Biochemist: The target is a DUF4873 domain-containing protein from Mycobacteriales: MSTPADDAHFHDDPHEESDYIGPATIIVRGTEIEVDVELRGYREPIDGIFRWIGRAQPNAELAEIVGDLQRMPAVIRTPHSSREGHVGDVDFWGRYRVIGKSTPPFKVATELADVEAAE

The starting design is a 72-residue minibinder: NIIKIIKLIKIIKFFIKYIIKFLIYYLKKLSGGGNDDEDDDFEMEVFDMKEEFEELIKVFIELVKELIRELQ

Here is the predicted structure of the unmutated complex.
Amino acid sequence: MSTPADDAHFHDDPHEESDYIGPATIIVRGTEIEVDVELRGYREPIDGIFRWIGRAQPNAELAEIVGDLQRMPAVIRTPHSSREGHVGDVDFWGRYRVIGKSTPPFKVATELADVEAAE
Amino acid sequence: NIIKIIKLIKIIKFFIKYIIKFLIYYLKKLSGGGNDDEDDDFEMEVFDMKEEFEELIKVFIELVKELIRELQ
């Protein structure tokens, strides 16, 4: 009943400080910008909404388009997938914040076999 | 060096910006105010800003140490 297999499900994931570190394409106002990003996700326990946030490394093209805006609609594409989100709020180092909800553009730690068996 | 002093002023401007954003967030939480639809992700931004704030503190301390050494 209380076997390790049951406890080894998703919710046994370690604390994830960064779920994805690597190249991405940020598509903003129709311009595709290649930049490295560091992204992480978090599922709020109370409402169950998955949220993802991170930083894009300094990039002159991104800065030219976004400037000092707090939020601009964007698509974040990684080798895994493409997801809609927002980009803005540049920091001291010139890194732009990337934010999104629901499905992230990176792989969340999960067992594919469990997904297949569950339906 | 005047360039380092200008950099220090820029760091302080970002500190003030972060503090103001933290304050607005916590005041909204205390009032139970209606930012339901348009600022759902502000809570995530505050978390991320805390990390940036910590990184900026390290830069600030090092710059202040350098400035103090130059004054002596």

Where do they meet?

Structural biologist: The binder's two helices cover target strands carrying Arg40, Arg51, Ile53, Arg55, Arg97 and Ile99, and a loop running through Asp89, Asp91, Phe92, Trp93 and Arg95. All structures and effects here come from comparing computed models, with nothing measured.

Biochemist: Each round mutates the current lead, initially the starting design. Is F14P worth synthesizing for tighter binding?

Structural biologist: No, it is predicted to bind far worse. Phe14, in the first helix, rests against target Asp91 and Phe92. With proline, no reliable complex emerges, probably because it removes the aromatic ring and distorts the helix.

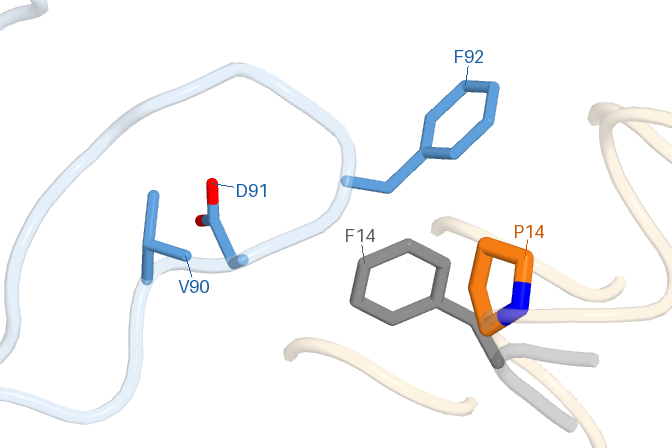
F14P near target Val90, Asp91 and Phe92, with the old side chain gray, the new one orange and target residues blue. Each close-up shows one of several predicted models, with close polar atoms joined by dashes; the text follows the consensus of the predictions, so the two can differ.

Biochemist: Would L56Y disrupt binding?

Structural biologist: Yes, predicted binding weakens. Leu56, in the second helix, nestles against target Phe92 and Trp93. Tyrosine keeps those contacts and hydrogen-bonds to Phe92's backbone, but binder Phe14 loses the loop and Lys21 its salt bridge to target Asp89. The larger ring may displace the first helix.

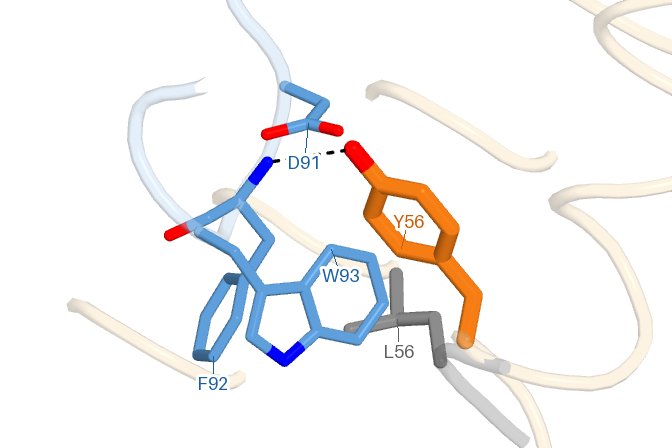
L56Y beside target Asp91, Phe92 and Trp93.

Biochemist: What consequence does E45V/L56M have?

Structural biologist: Predicted binding becomes much weaker. In the second helix, position 45 trades target Ile99 for Arg97, while Met56 retains leucine's aromatic partners. Binder Lys7 loses target Phe92, and Lys17 loses target Asp89. This pair alone cannot show which mutation is responsible.

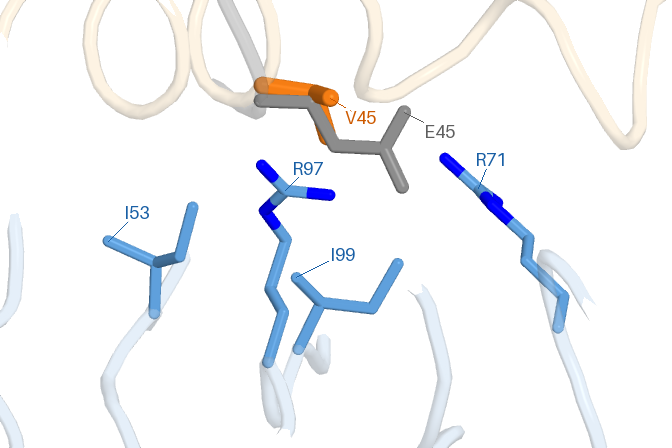
E45V among target Ile53, Arg71, Arg97 and Ile99.

Biochemist: Does E55I/L56I strengthen binding?

Structural biologist: No, it is expected to get far weaker, with no dependable placement of the binder. Its Glu55 lies against target Trp93 and pairs with target Arg55 and Arg95. Isoleucine cannot form those salt bridges, and adjacent β-branched residues may also strain the helix.

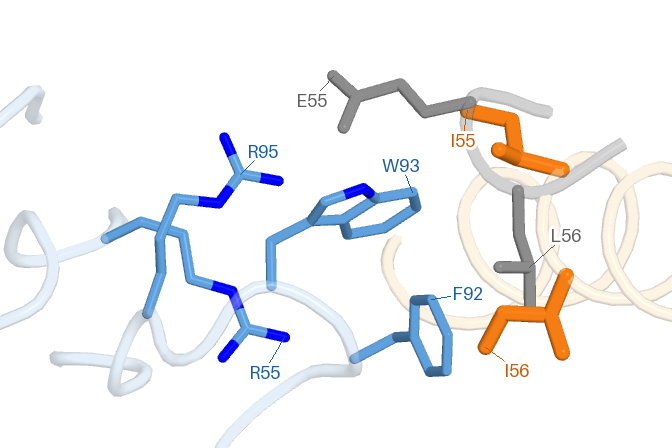
E55I/L56I near target Arg55, Phe92, Trp93 and Arg95.

Biochemist: Would E45N/D48E be worth making?

Structural biologist: No, the prediction is far worse. Asn45 gives up target Ile99. Binder Asp48, a turn along, touches target Ile53 and pairs with Arg97, whereas Glu48 only grazes Ile53. Keeping that charge is evidently insufficient in this pair.

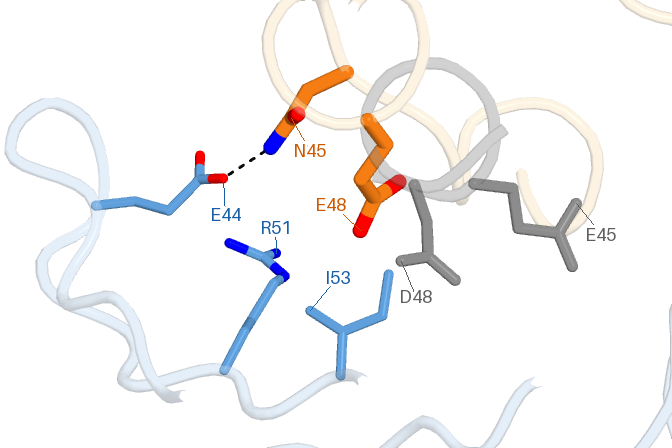
E45N/D48E near target Glu44, Arg51 and Ile53, with the old binder laid onto the new pose.

Biochemist: Would E45D/D48R disrupt the interaction?

Structural biologist: Yes, severely, by prediction, and the binder's position becomes uncertain. Arg48 would put positive charge where aspartate paired with target Arg97, and the shorter Asp45 may not reach target Ile99. Either could contribute.

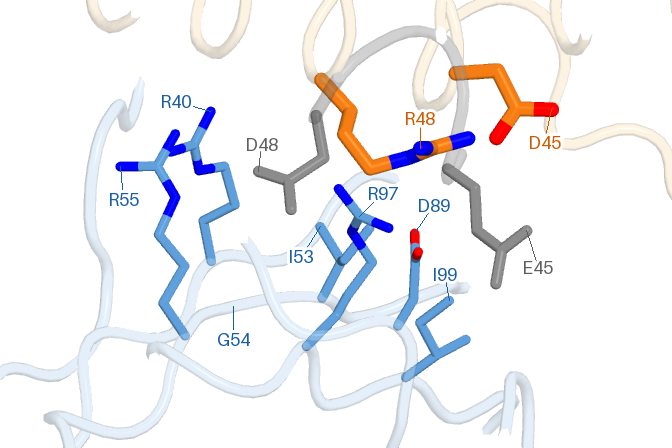
E45D/D48R laid onto the earlier pose, near target Arg40, Ile53, Arg55, Arg97 and Ile99.

Biochemist: What does D41E do to binding?

Structural biologist: Predicted binding becomes stronger. Asp41, early in the second helix, only brushes target Arg51, Arg71 and Ile99. Glutamate's extra methylene apparently supplies the reach to lie against Ile99 and form a salt bridge with Arg71. Binder Asp37 also gains salt bridges to target Arg51 and Lys101, and Lys10 hydrogen-bonds to target Phe92's backbone. This becomes the current lead.

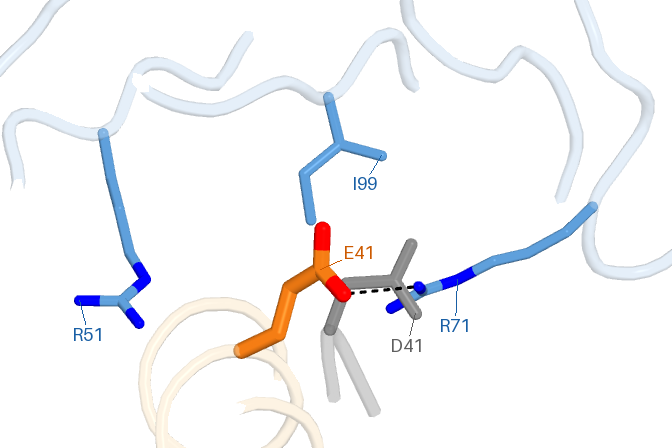
D41E beside target Arg51, Arg71 and Ile99.

Biochemist: Does E52D/L56K strengthen binding further?

Structural biologist: No, expected binding falls sharply, and no convincing complex forms. Binder Glu52, midway along the second helix, bridges target Arg55 and Arg97. Aspartate may fall short, while Lys56 would press a charge against target Phe92 and Trp93. The current lead stays.

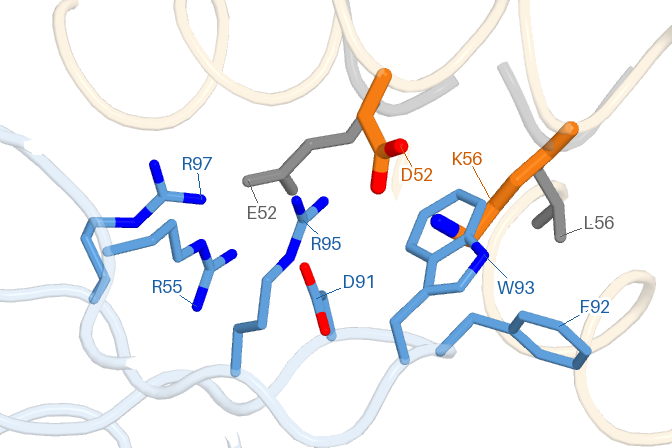
E52D/L56K laid onto the earlier pose, near target Arg55, Phe92, Trp93 and Arg97.

Biochemist: Is E43D/L56S worth synthesizing?

Structural biologist: No, it is predicted to bind far worse, without a trustworthy pose. Binder Glu43 has no stable partner in the current lead, so I suspect small, polar Ser56 leaves the target's aromatic pair uncovered, though the mutations aren't separated.

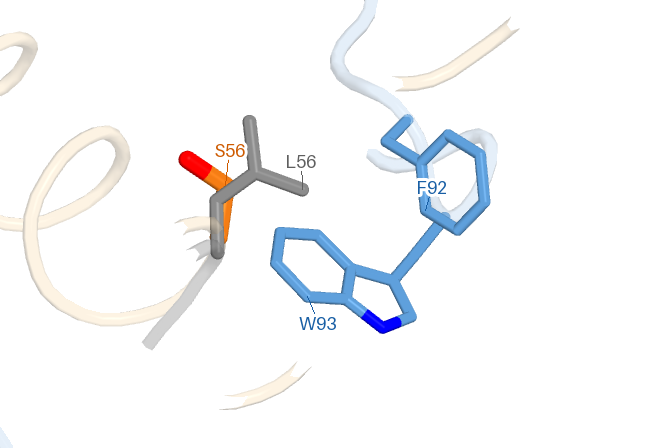
L56S near target Phe92 and Trp93.

Biochemist: Would K10M disrupt binding?

Structural biologist: Yes, modelled binding weakens. Lys10, in the first helix, both touches target Phe92 and hydrogen-bonds to its backbone. Methionine keeps the packing but has no side-chain donor, which may explain the loss. Binder Glu41 also slips off target Ile99.

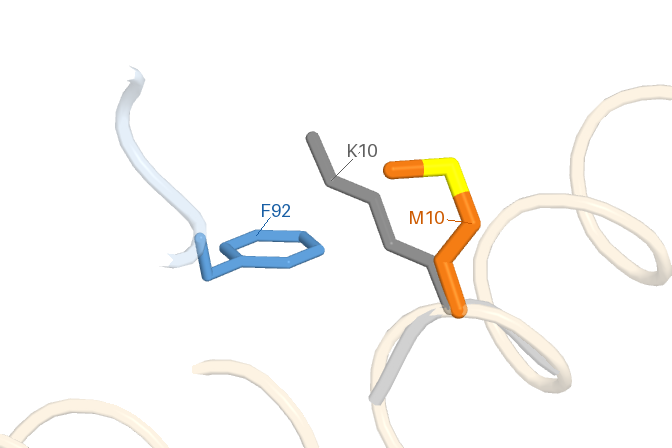
K10M beside target Phe92.

Biochemist: What follows from F14K/N35F?

Structural biologist: Much weaker predicted binding, with no reliable docking arrangement. Asn35, in the binder's connecting loop, only skims target Ile46. Losing Phe14's ring against target Asp91 and Phe92 seems the likelier cause, echoing the proline result, but Phe35 could contribute.

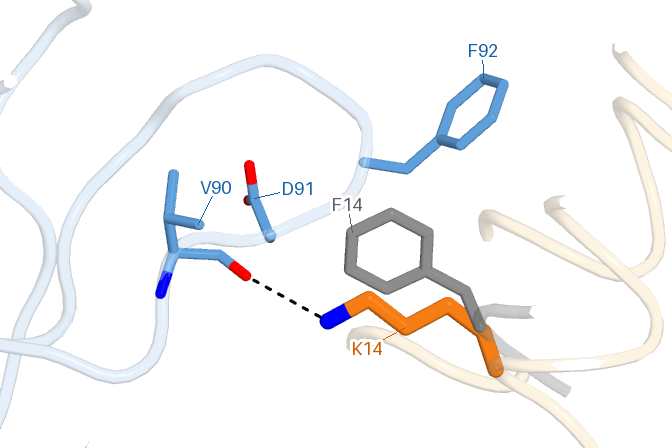
F14K near target Val90, Asp91 and Phe92.

Biochemist: Does D40A/K50M strengthen binding?

Structural biologist: Yes, predicted binding improves. Both are in the second helix. Asp40 pairs with target Arg51 but sits near the acidic target residues Glu44 and Asp47; alanine sacrifices the salt bridge and presumably relieves repulsion. Position 50 has no lasting contact either way. Binder Asp48 and Glu51 gain salt bridges to target Arg55, though Lys21 loses target Asp89. Neither mutation earns sole credit, and both join D41E in the current lead.

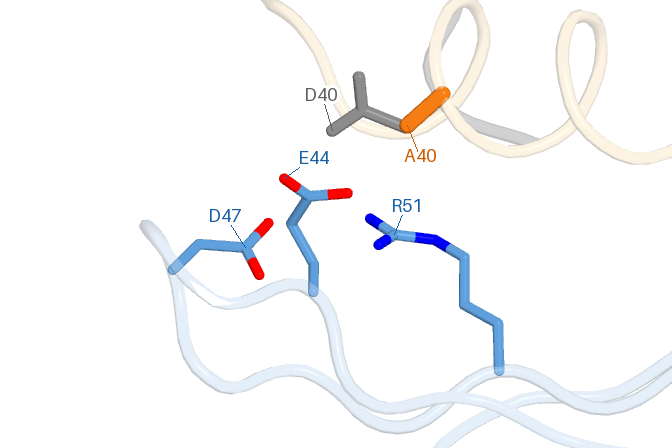
D40A near target Glu44, Asp47 and Arg51.

Biochemist: Is F15L/E54K a candidate for synthesis?

Structural biologist: No, it is expected to bind worse. These positions, one in each helix, make no consistent target contact before or after. Yet binder Asp48 loses target Arg55, and Met49 loses target Arg97, suggesting an indirect shift.

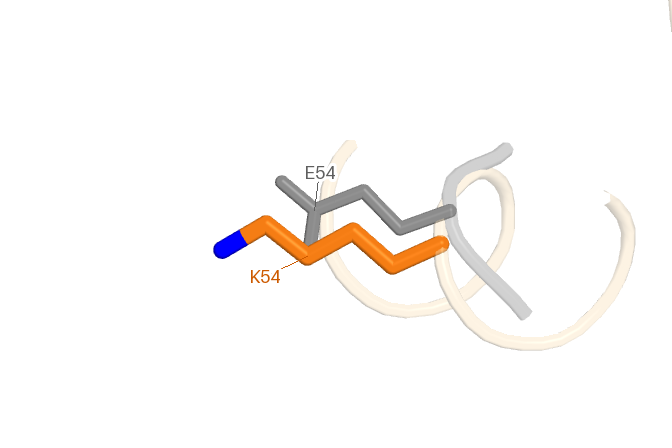
E54K, with no target residue close enough to draw.

Biochemist: Would L56I alone disrupt binding?

Structural biologist: Yes, badly, according to the prediction. Isoleucine still touches target Phe92 and Trp93, while binder Met49 loses target Arg97. Branching nearer the backbone may spoil the fit despite equal size, so this mutation could have contributed to the E55I/L56I result.

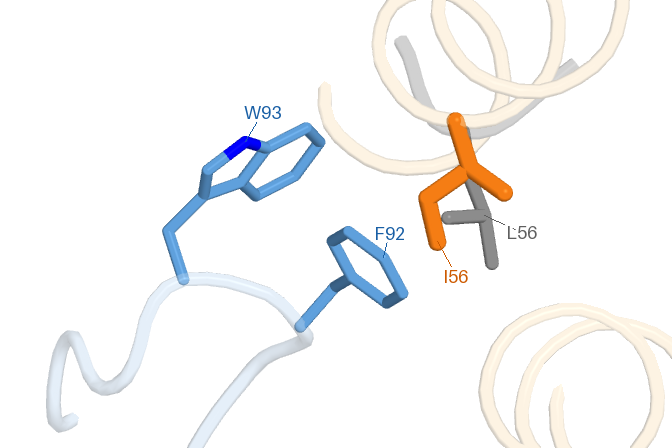
L56I beside target Phe92 and Trp93.

Biochemist: What is the consequence of E52Y?

Structural biologist: Predicted binding becomes far weaker. Tyrosine lies against target Arg55 and hydrogen-bonds to it, but glutamate's salt bridges to Arg55 and Arg97 disappear. Those seem to matter more than any repulsion from nearby target Asp91. Binder Met44 also loses target Trp52.

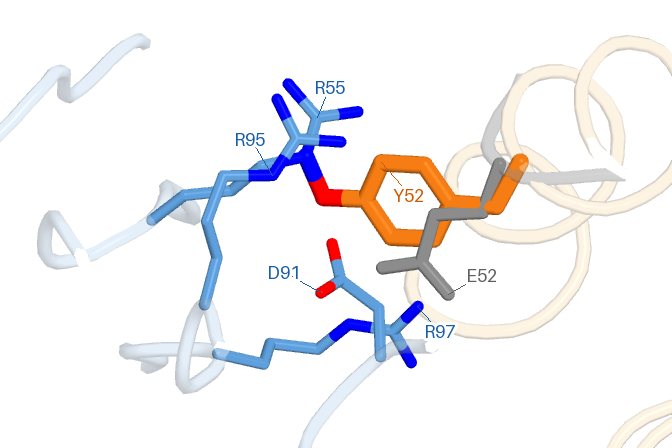
E52Y among target Arg55, Asp91, Arg95 and Arg97.

Biochemist: Does R69K strengthen binding?

Structural biologist: No, predicted binding stays about the same. Near the second helix's end, neither side chain engages the target, and the charge is preserved. The current lead keeps arginine.

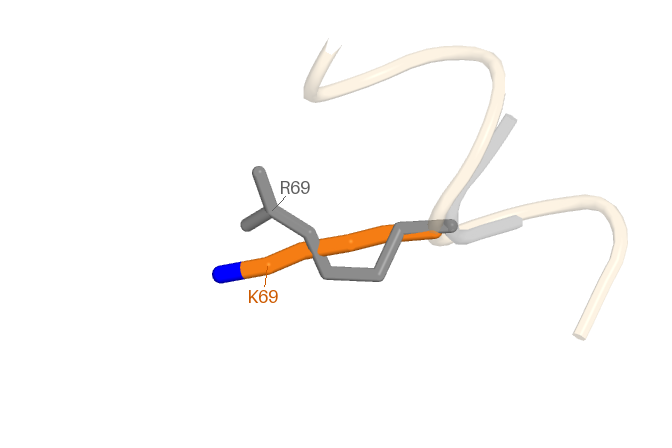
R69K, with no target residue within drawing range.

Biochemist: Would G33E/E54K be worth making?

Structural biologist: No, its modelled binding is worse. Neither loop position 33 nor helical position 54 holds a target contact, before or after. Binder Asp37 approaches the like-charged target Asp47, but contacts explain little here. Both variants containing E54K lose ground, though it never appears alone.

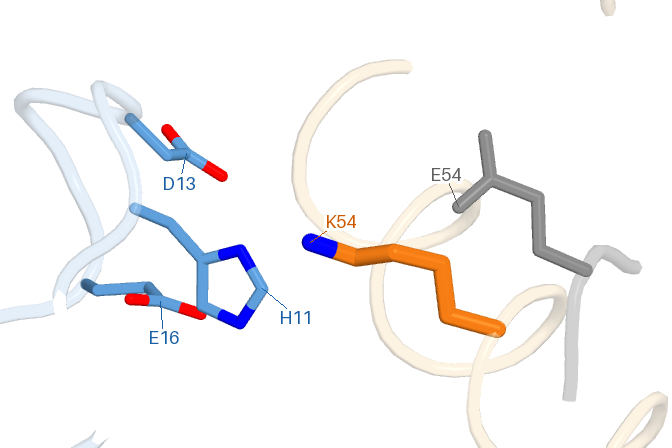
E54K with target His11, Asp13 and Glu16.

Biochemist: Would D39L/M49N disrupt binding?

Structural biologist: Yes, binding is predicted to weaken. Both lie in the second helix, where position 39 stays clear of the target. Met49 rests on target Arg97; asparagine instead hydrogen-bonds to target Asp89. Binder Glu52 loses its salt bridge to Arg97, and Asp48 its bridge to target Arg40. Methionine may help seat Arg97, although its role isn't isolated.

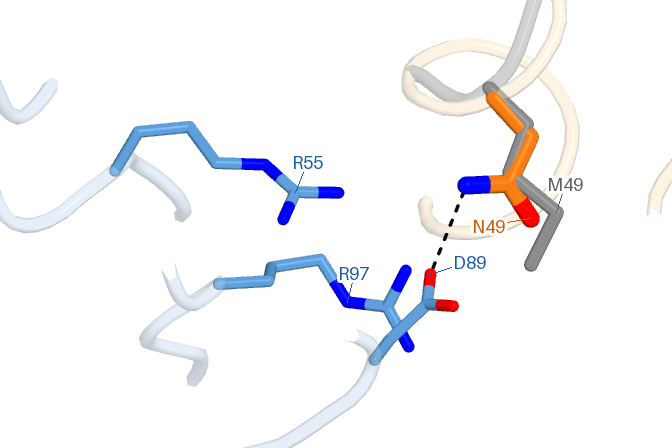
M49N near target Arg55, Asp89 and Arg97.

Biochemist: What effect does L56M have by itself?

Structural biologist: Predicted binding is far weaker. Methionine still meets target Phe92 and Trp93, while binder Met49 loses target Arg97. The contacts hardly explain so large a drop; perhaps a flexible, unbranched chain fits less snugly than leucine. It also means E45V cannot simply be blamed for the earlier pair.

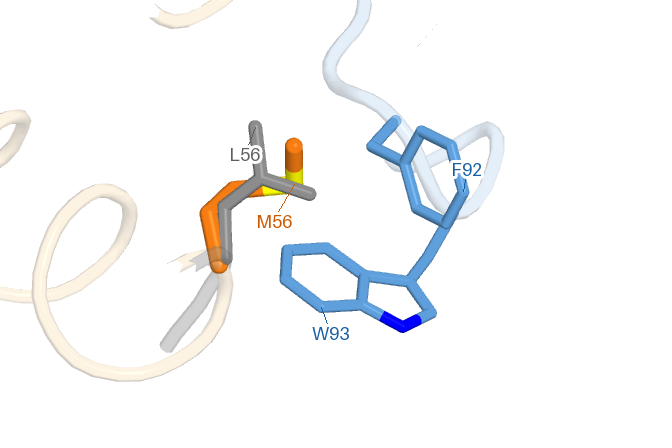
L56M beside target Phe92 and Trp93.

Biochemist: Which design comes out best overall?

Structural biologist: The D40A/D41E/K50M variant, predicted to bind far better than the start, with a confidently modelled interface: NIIKIIKLIKIIKFFIKYIIKFLIYYLKKLSGGGNDDEDAEFEMEVFDMMEEFEELIKVFIELVKELIRELQ

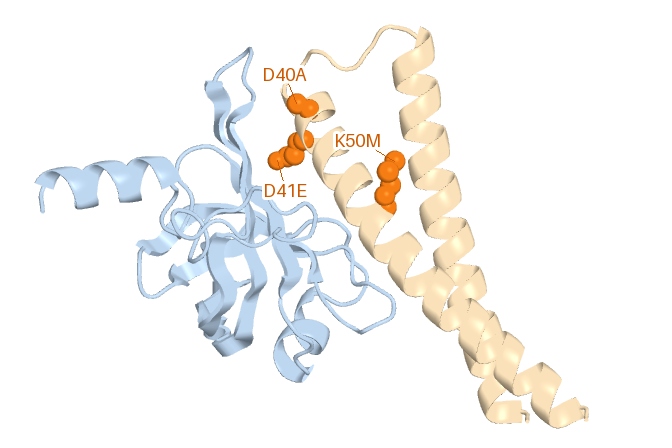
The final complex, with the target pale blue, the binder pale orange and side chains differing from the start as orange spheres.

Biochemist: So what does this target want from a binder?

Structural biologist: The predictions favor a closely fitted nonpolar surface over target Phe92 and Trp93, supplied by binder Ile11, Phe14, Leu56 and Val59, with Lys10 alongside. Leucine at 56 outperforms tyrosine, isoleucine and methionine.

They also favor acids facing the target's basic residues: binder Glu41 and Glu45 at Arg71, Asp48, Glu51 and Glu52 around Arg40, Arg55 and Arg97, Glu55 at Arg95, and Asp37 at Arg51 and Lys101. Reach appears to matter, with glutamate preferred to aspartate at 41. Binder Met44 and Met49 add packing against the strands.

The models argue against proline at 14, methionine at 10, losing the charge at 52 and, more tentatively, an acid at 40 beside target Glu44 and Asp47.